The target was a polymerase nucleotidyl transferase domain-containing protein, possibly a single domain of it.

Target sequence: MRDIGREDLLKELAALQPILERDGVFHMQLFGSRARGDNRADSDVDVLIDVDPDRKFSLFDMAGVYGHIEDRLGLESSVVVRRYTPDDFIDRILLDAIPVF

Starting nanobody, numbered sequentially along the chain: QVQLQESGGGLVQAGGSLRLSCAASRSIRSFIIVNWYRQPPGMQRELVATIVGNTFTKYADSVKGRFTISRDRARNTVYLQMNSLKPEDTGVYYCNAIEVFYPSGSYYNYWGQGTQVTVSS

Co-folded model of the target and the binder:
Amino acid sequence: MRDIGREDLLKELAALQPILERDGVFHMQLFGSRARGDNRADSDVDVLIDVDPDRKFSLFDMAGVYGHIEDRLGLESSVVVRRYTPDDFIDRILLDAIPVF
Amino acid sequence: QVQLQESGGGLVQAGGSLRLSCAASRSIRSFIIVNWYRQPPGMQRELVATIVGNTFTKYADSVKGRFTISRDRARNTVYLQMNSLKPEDTGVYYCNAIEVFYPSGSYYNYWGQGTQVTVSS
């Protein structure tokens, strides 16, 4: 088990739902190489998140997303916030994205 | 205890470029938020750029499109690439790192000693 497989990764990310929902993250999708299955063992965990538009989403809230993912998995992460990202980038992400919660 | 050391400052003509580095004394996965501040002569420190995690960045309006913050977590180093420099960019540039411990959210603030940037007209 030197490399976490996609199914186990999705399970570990889903376990973060209660913590992240308190900070206003209501959807998360896995994308990139780990979603496609062509990742390296040290590849980033790439996630696309939707955050509650009726709440302030501070730099500390954003840091929390990175921190909780990286603390639980021991891997670096890349976090894309949907509403802060141009639509053409989002469209490319969604081609291989897998829902987490 | 973590020590931050800035480097890469110096004298440059307007329109020129510099790359600042901020090196941490040890490998710290929990340095999630890293900032660059600057202090112009006779003025207070002002926030210039922030990086959160590997990829999320924010910039002061005065430097957007000219400055780029990046990090190399393997080398424990954060960079500030400064292009199209103007005399008003002159000042002492400080690296600020926030070590956050999860899941608790406890944090510590660390500052470097600063590196001088002087942009001549």
């Amino acid at each position: 088990m030197r490399d976490i497989g996609r199914e186990d990764l999705l399970k570990e990310l889903a376990a973060l739902q209660p913590i992240l929902e308190r900070d206003g993250v209501f959807h998360m999708q896995l994308f990139g190489s780990r979603a496609r299955g062509d990742n390296r063992a040290d590849s980033d965990v790439d996630v696309l998140i939707d955050v509650d538009p009726d709440r302030k989403f501070s730099l500390f809230d954003m840091a929390g997303v990175y921190g909780h993912i990286e603390d639980r998995l021991g891997l670096e992460s890349s976090v894309v916030v949907r509403r802060y990202t141009p639509d053409d980038f989002i469209d490319r992400i969604l081609l291989d994205a897998i829902p987490v919660f | 205890q973590v020590q931050l050391q800035e480097s890469g400052g110096g004298l440059v003509q307007a329109g020129g470029s510099l790359r600042l580095s901020c090196a941490a004394s040890r490998s710290i996965r929990s340095f999630i938020i890293v900032n660059w501040y600057r202090q112009p002569p006779g003025m207070q420190r002002e926030l210039v750029a922030t990086i959160v995690g590997n990829t999320f960045t924010k910039y002061a309006d005065s430097v957007k499109g000219r400055f780029t913050i990046s990090r190399d977590r393997a080398r424990n180093t954060v960079y500030l690439q400064m292009n199209s420099l103007k005399p008003e960019d002159t000042g002492v540039y400080y690296c600020n790192a926030i070590e956050v411990f999860y899941p608790s959210g406890s944090y510590y603030n660390y500052w470097g000693q600063g590196t001088q940037v002087t942009v001549s007209s």

All structures, and every gain, loss or lack of change in binding described here, were computed rather than measured.

The first step substituted T to S at position 50 of the binder, in CDR2, where the threonine had packed against target L59. The variant was predicted to gain affinity and became the parent sequence. Serine still touched L59, and the contacts that changed lay elsewhere. Binder R29 formed a salt bridge with target E70, and binder S30 met target Y66 and hydrogen-bonded to E76. Meanwhile binder I32 left target A63, and binder N54 and T55 lost hydrogen bonds to target E76 and Y66, respectively. Removing a methyl group may have let the loops settle differently.

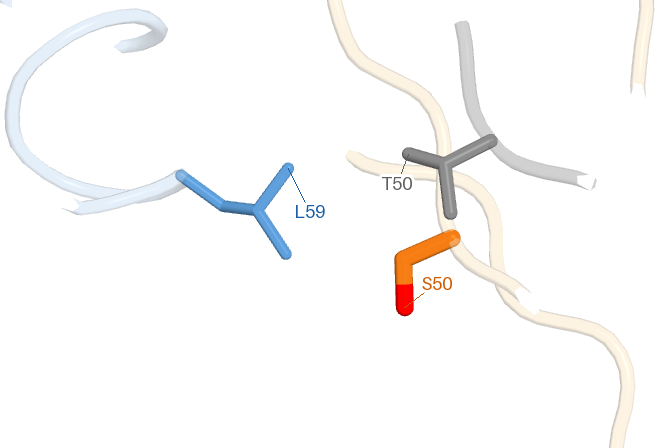
T to S at position 50 beside target L59, with the old side chain in gray, the new one in orange and target residues in blue. Throughout, dashed lines are the polar contacts of just the one model drawn; the text goes by what most predictions agree on, which may be fewer bonds.

Step 2 changed S to G at position 30, in CDR1. The serine had rested on target Y66 and hydrogen-bonded to E76. Applied to this binder, the substitution was predicted to be detrimental to binding, and it was dropped. Glycine only grazed Y66 and had no hydroxyl to offer E76. Its extra backbone flexibility may also have loosened the loop.

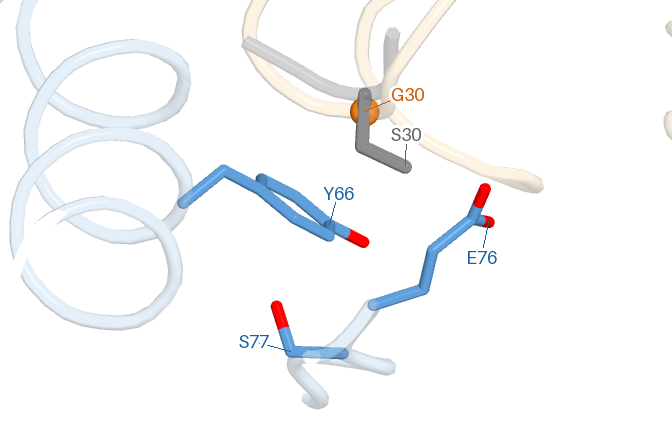
S to G at position 30, with target Y66, E76 and S77.

Step 3 changed Y to H at position 102, in CDR3. The tyrosine had lain along a target helix, over A63, G64, G67 and H68, with a hydrogen bond to the backbone of G64. The computed effect on binding, judged against the parent sequence, was a large reduction, and tyrosine stayed. The variant could not be placed reliably on the target, so there were no new contacts to read. Glycines leave a helix surface open to a flat ring, and the shorter, more polar histidine may have covered it poorly in this loop.

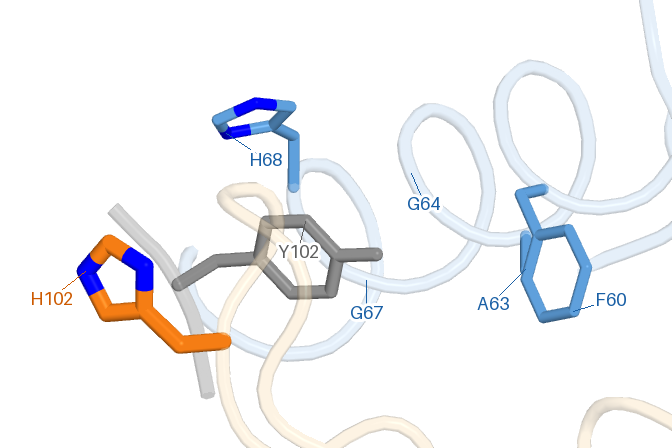
Y to H at position 102, with target F60, A63, G64, G67 and H68.

In step 4, R to Y at position 29 replaced a CDR1 arginine that had formed salt bridges with target E70 and E76. This variant was predicted to lose affinity and was set aside. Tyrosine found no lasting contact, binder S30 lost its hydrogen bond to target E76, and binder F56 came away from target F57. A neutral ring probably could not replace a long, positively charged side chain at this acidic edge of the site.

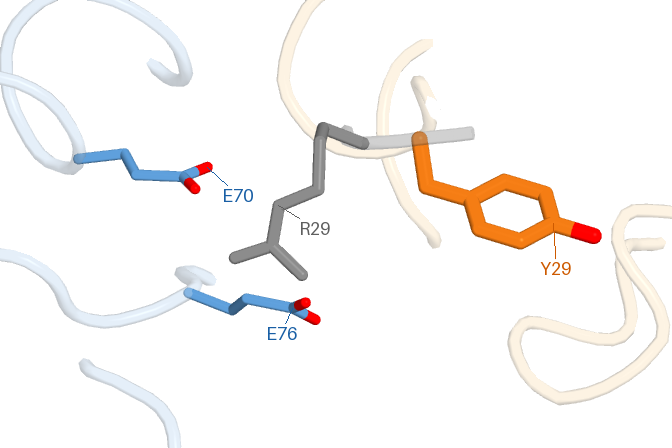
R to Y at position 29, with target E70 and E76.

Step 5 combined F to Q at position 31, V to L at position 52 and P to N at position 103. Binder F31 had packed on target Y66, G67 and E70, binder V52 had sat against target L59, M62 and A63, and binder P103 had only brushed target H68 and D71. Together the substitutions were predicted to be strongly detrimental, and none was kept. Glutamine retained Y66 and G67 but not E70, leucine added Y66 to the valine's partners, and asparagine made no stable contact. Also lost were the salt bridge from binder R29 to target E76 and the packing of binder S50 and F56 on target L59 and F57. Crowding by leucine or a more flexible CDR3 could have been responsible, but the effects could not be separated.

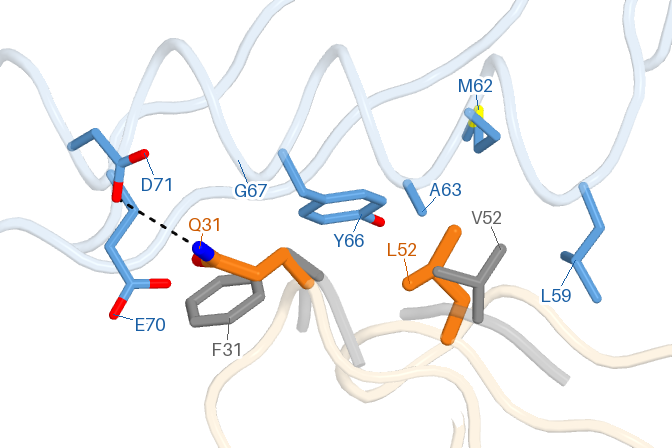
V to L at position 52 and F to Q at position 31, with target L59, M62, A63, Y66, G67, E70 and D71.

Step 6 combined F to A at position 31, T to N at position 55 and Y to P at position 102. Binder F31 had covered target Y66, G67 and E70, binder T55 had held no consistent contact, and binder Y102 had spanned target A63, G64, G67 and H68. The predicted effect against the parent sequence was an improvement, and all three substitutions were carried forward. Alanine touched only Y66, asparagine just reached target V79, and proline had no firm partner. Binder R29 lost its salt bridge to target E76, and binder I98 left target F60. These sparser contacts did not explain the gain. Proline may have stiffened CDR3, but no single substitution could be credited.

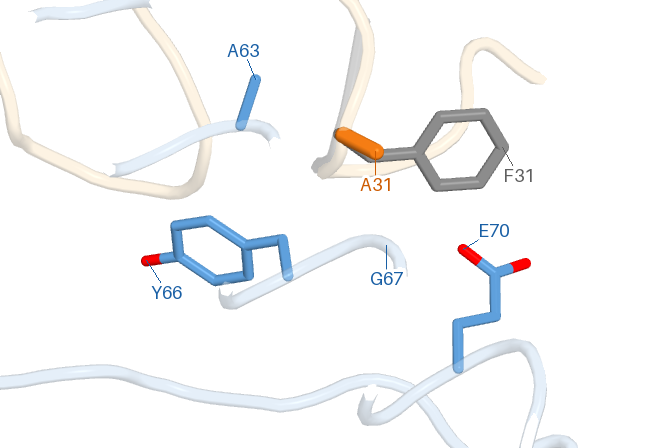
F to A at position 31, with target A63, Y66, G67 and E70.

Step 7 changed V to Y at position 100, a CDR3 residue that had packed against target F60. The variant lost affinity in the prediction, and valine was retained. Tyrosine also lay against F60, while binder I98 regained F60 and binder P102 reached target H68. The added contacts did not account for the loss, though a large ring with a polar tip may have fitted this hydrophobic spot less well than a compact branched side chain.

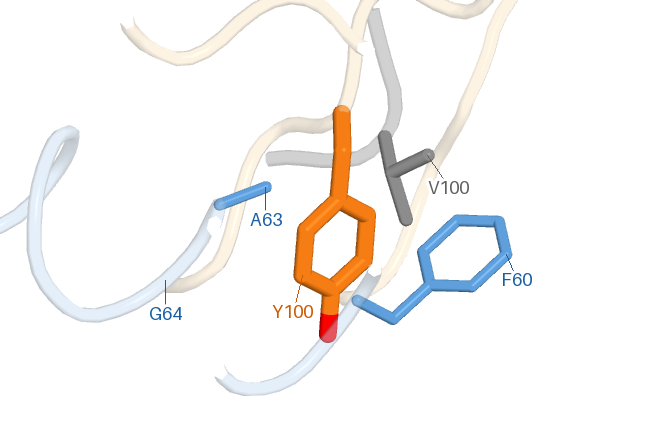
V to Y at position 100, with target F60, A63 and G64.

Step 8 changed S to T at position 50, restoring the starting residue where serine had been touching target L59. Applied to this binder, the substitution was predicted to be beneficial, and the variant became the parent sequence. Threonine itself hardly reached L59. Binder S30 now packed on target E70 and hydrogen-bonded to it, including through the backbone. Binder R29 gave up its bridge to E70, and binder A31 and I33 left target Y66 and A63. Since the opposite substitution had been favored in step 1, the preference here probably depended on the surrounding loops, which step 6 had altered.

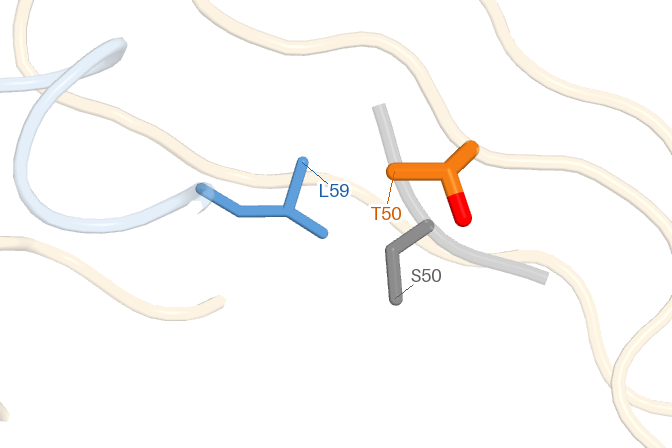
S to T at position 50, with target L59.

Step 9 changed N to D at position 109, a CDR3 residue with no regular contact with the target. The computed effect on binding was about neutral, and the parent sequence was kept. Aspartate likewise stayed clear of the target, which probably explained why the added charge mattered little. The hydrogen bond from binder S30 to target E76 disappeared without evident cost.

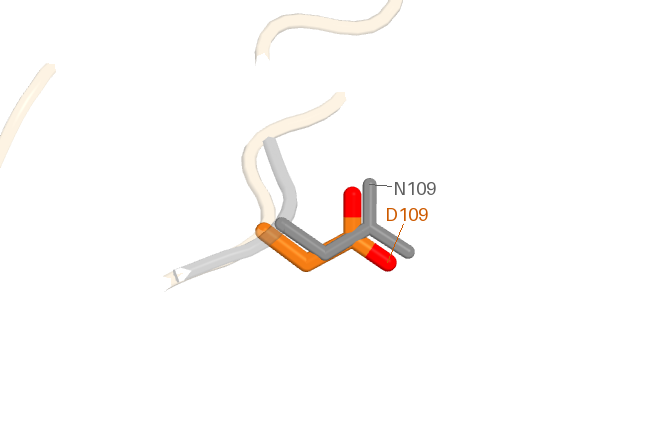
N to D at position 109, with no target residue near enough to be drawn.

Step 10 changed N to S at position 55, in CDR2. In the current parent sequence, the asparagine hydrogen-bonded to target Y66 and to the backbone of V79, and packed on S78. The variant was predicted to lose affinity and was not adopted. Serine preserved those contacts, but binder N54 lost its hydrogen bonds to target E76 and the S77 backbone, and binder S30 lost its bond to E76. The shorter side chain may have shifted the loop along the target strand at its neighbor's expense.

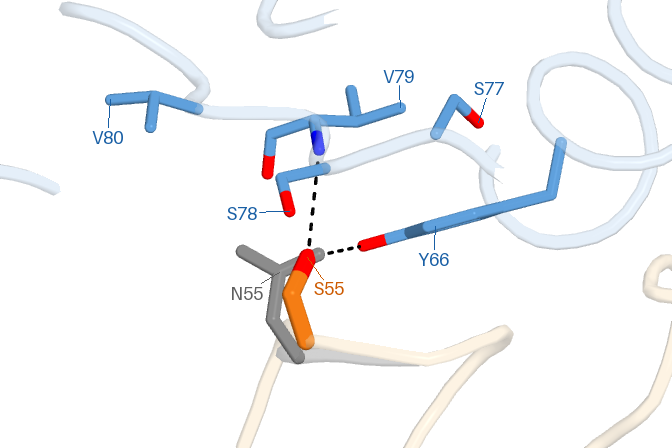
N to S at position 55, with target Y66, S77, S78, V79 and V80.

Step 11 changed V to I at position 100, where valine now touched both target F60 and A63. The substitution was predicted to be roughly neutral for binding, and valine stayed. Isoleucine kept F60 but not A63, and binder S30 and N54 both lost their hydrogen bonds to target E76. Being branched and hydrophobic like valine, isoleucine probably served much the same role.

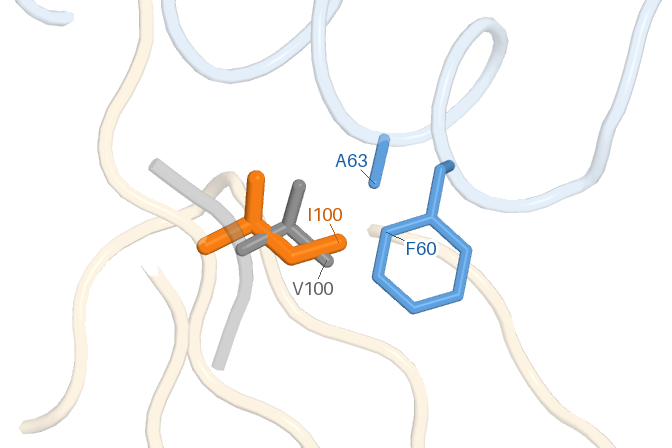
V to I at position 100, with target F60 and A63.

Step 12 changed A to L at position 31, where alanine had only skimmed target A63 and G67. Judged against the parent sequence, the modelled effect was a large reduction in binding, and the variant was discarded. Leucine made no sustained contact. Binder I32 moved onto target A63 and Y66, and binder I33 onto A63, but binder R29 lost a salt bridge to target D71, and binder S30 lost its Y66 packing and its backbone bond to E70. Phenylalanine had been accommodated here earlier, so size alone was not the explanation. The newer arrangement of CDR1 may have left little room for leucine.

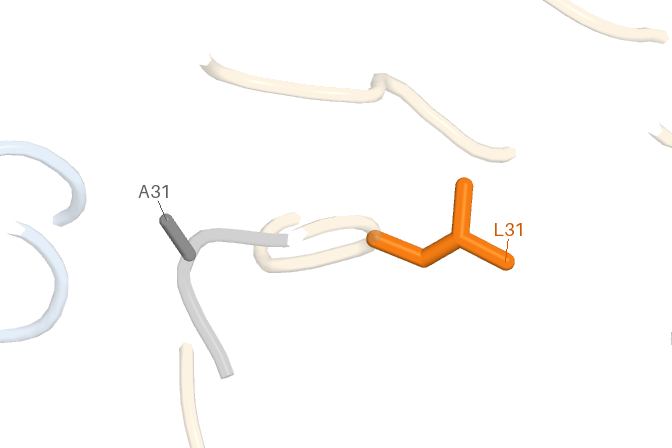
A to L at position 31, with the old binder laid onto the new pose and no target residue near enough to be drawn.

Step 13 changed V to A at position 100, shortening the side chain that had met target F60 and A63. The variant was predicted to lose a great deal of affinity and was dropped. Alanine still touched F60 but not A63, which binder I33 picked up. Binder V52 left target L59, binder P102 left target H68, and binder S30 lost its bond to target E76. Isoleucine had also lost A63 with little consequence, so the likelier cause was too little hydrophobic bulk against F60. With tyrosine disfavored too, the position appeared to need a medium-sized branched residue.

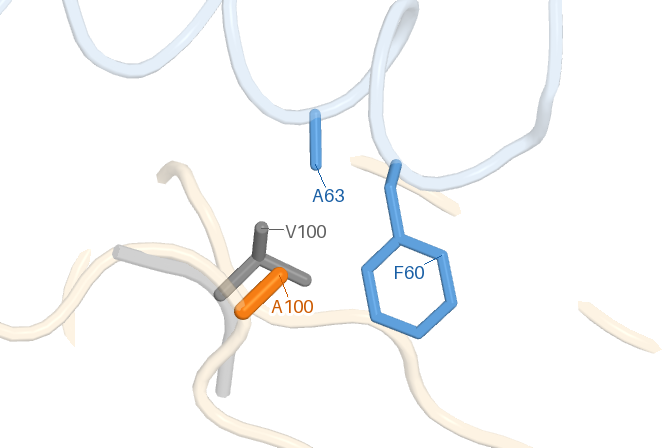
V to A at position 100, with target F60 and A63.

Step 14 changed V to T at position 52. The valine had nestled against target L59, M62 and A63, with its backbone hydrogen-bonded to Y66. The substitution was predicted to be highly detrimental to binding, and valine was retained. No trustworthy arrangement of the complex emerged. Threonine has nearly the shape of valine but replaces a methyl with a hydroxyl, and burying that polar group among nonpolar side chains was the likely cost.

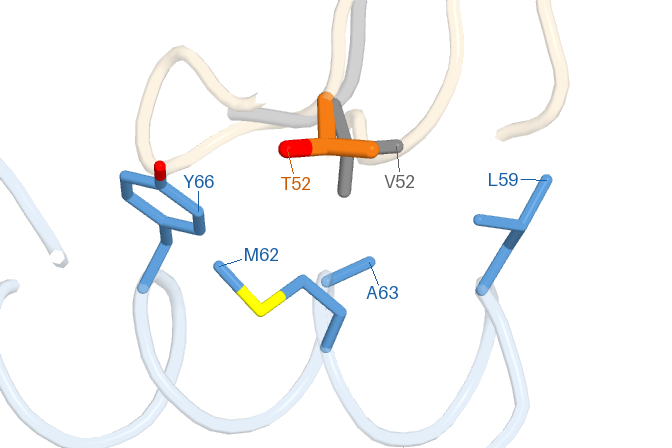
V to T at position 52, with the variant laid onto the earlier design's pose beside target L59, M62, A63 and Y66.

Step 15 combined R to S at position 29, N to S at position 54 and V to I at position 100. Binder R29 had bridged to target D71, binder N54 had hydrogen-bonded to target E76 and the S77 backbone, and binder V100 had touched target F60 and A63. The predicted effect was a reduction in binding, and the parent sequence stood. S29 only glanced off target E70, S54 kept just the S77 bond, and I100 kept just F60. Binder S30 lost its bond to target E76, and binder P102 left target H68. As isoleucine alone had been neutral, suspicion fell on the lost charge at 29 or the shorter side chain at 54.

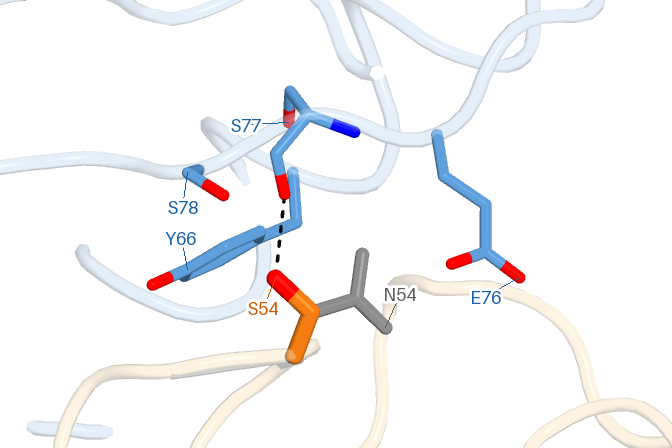
N to S at position 54, with target Y66, E76, S77 and S78.

Step 16 combined V to T at position 34, N to S at position 54 and V to I at position 100. Binder V34 had made no persistent target contact, while binder N54 and V100 had the same partners as before. The variant was predicted to keep about the same affinity and did not replace the parent sequence. T34 stayed off the target, S54 held the S77 backbone, and I100 held F60. Neither binder S54 nor S30 bonded to target E76. The substitutions at 54 and 100 were thus tolerated with R29 present, which pointed to the arginine as the important loss in step 15, although a compensating effect of T34 could not be excluded.

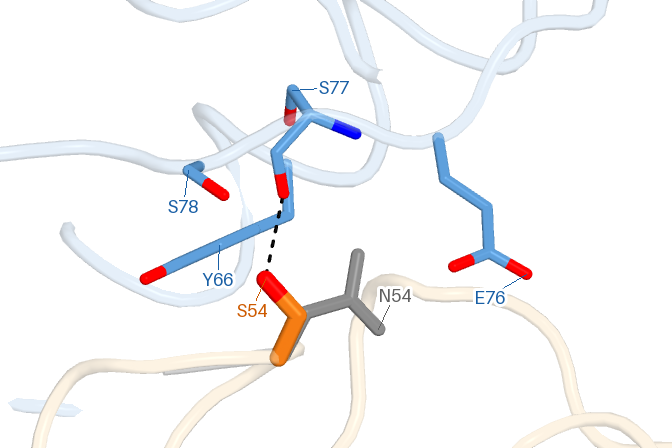
N to S at position 54, shown with target Y66, E76, S77 and S78.

The best design was the one from step 8. It differed from the start by F to A at position 31, T to N at position 55 and Y to P at position 102. It was predicted to bind far better than the starting nanobody, and its interface was modelled with confidence.

Final sequence: QVQLQESGGGLVQAGGSLRLSCAASRSIRSAIIVNWYRQPPGMQRELVATIVGNNFTKYADSVKGRFTISRDRARNTVYLQMNSLKPEDTGVYYCNAIEVFPPSGSYYNYWGQGTQVTVSS

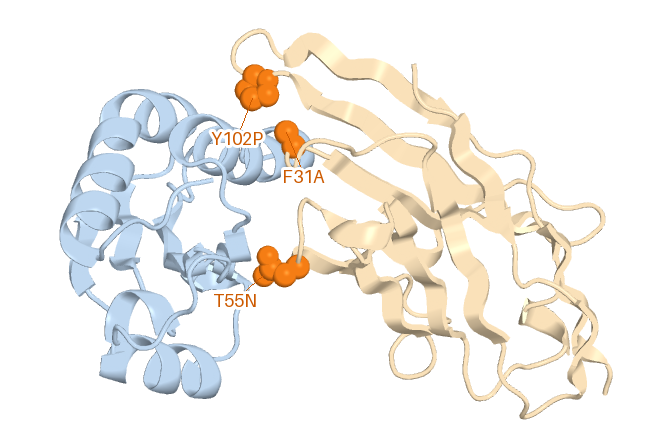
The whole final complex, with the target in pale blue, the binder in pale orange and the side chains that differ from the start as orange spheres.

The predictions favored nonpolar cover for the target's helical patch of L59, F60, M62 and A63. Binder position 52 did best with valine and position 100 with valine or isoleucine. Binder I33, I98 and Y107 also surrounded target F60, and binder F56 lay on target M62 and Y84, although these were never varied. Around this core, the predictions favored polar and positive partners: binder R29 for the target's acidic edge near E70 and D71, binder S30 for target Y66 and E70, and binder N55 for target Y66 and the strand at S78 and V79. Binder N54, or serine in combination, held the target S77 backbone, and the unvaried framework R73 bridged to target D44 and E76. The hydrogen bonds from positions 30 and 54 to target E76 appeared dispensable in the later designs.

A31 and P102 were favored only as a set with N55, and the choice of serine or threonine at 50 depended on context. The predictions argued against a hydroxyl at binder position 52, alanine or tyrosine at 100, glycine at 30, serine at 55 and removal of the charge at 29. In the backgrounds tested, they also argued against leucine at 31 and histidine at 102.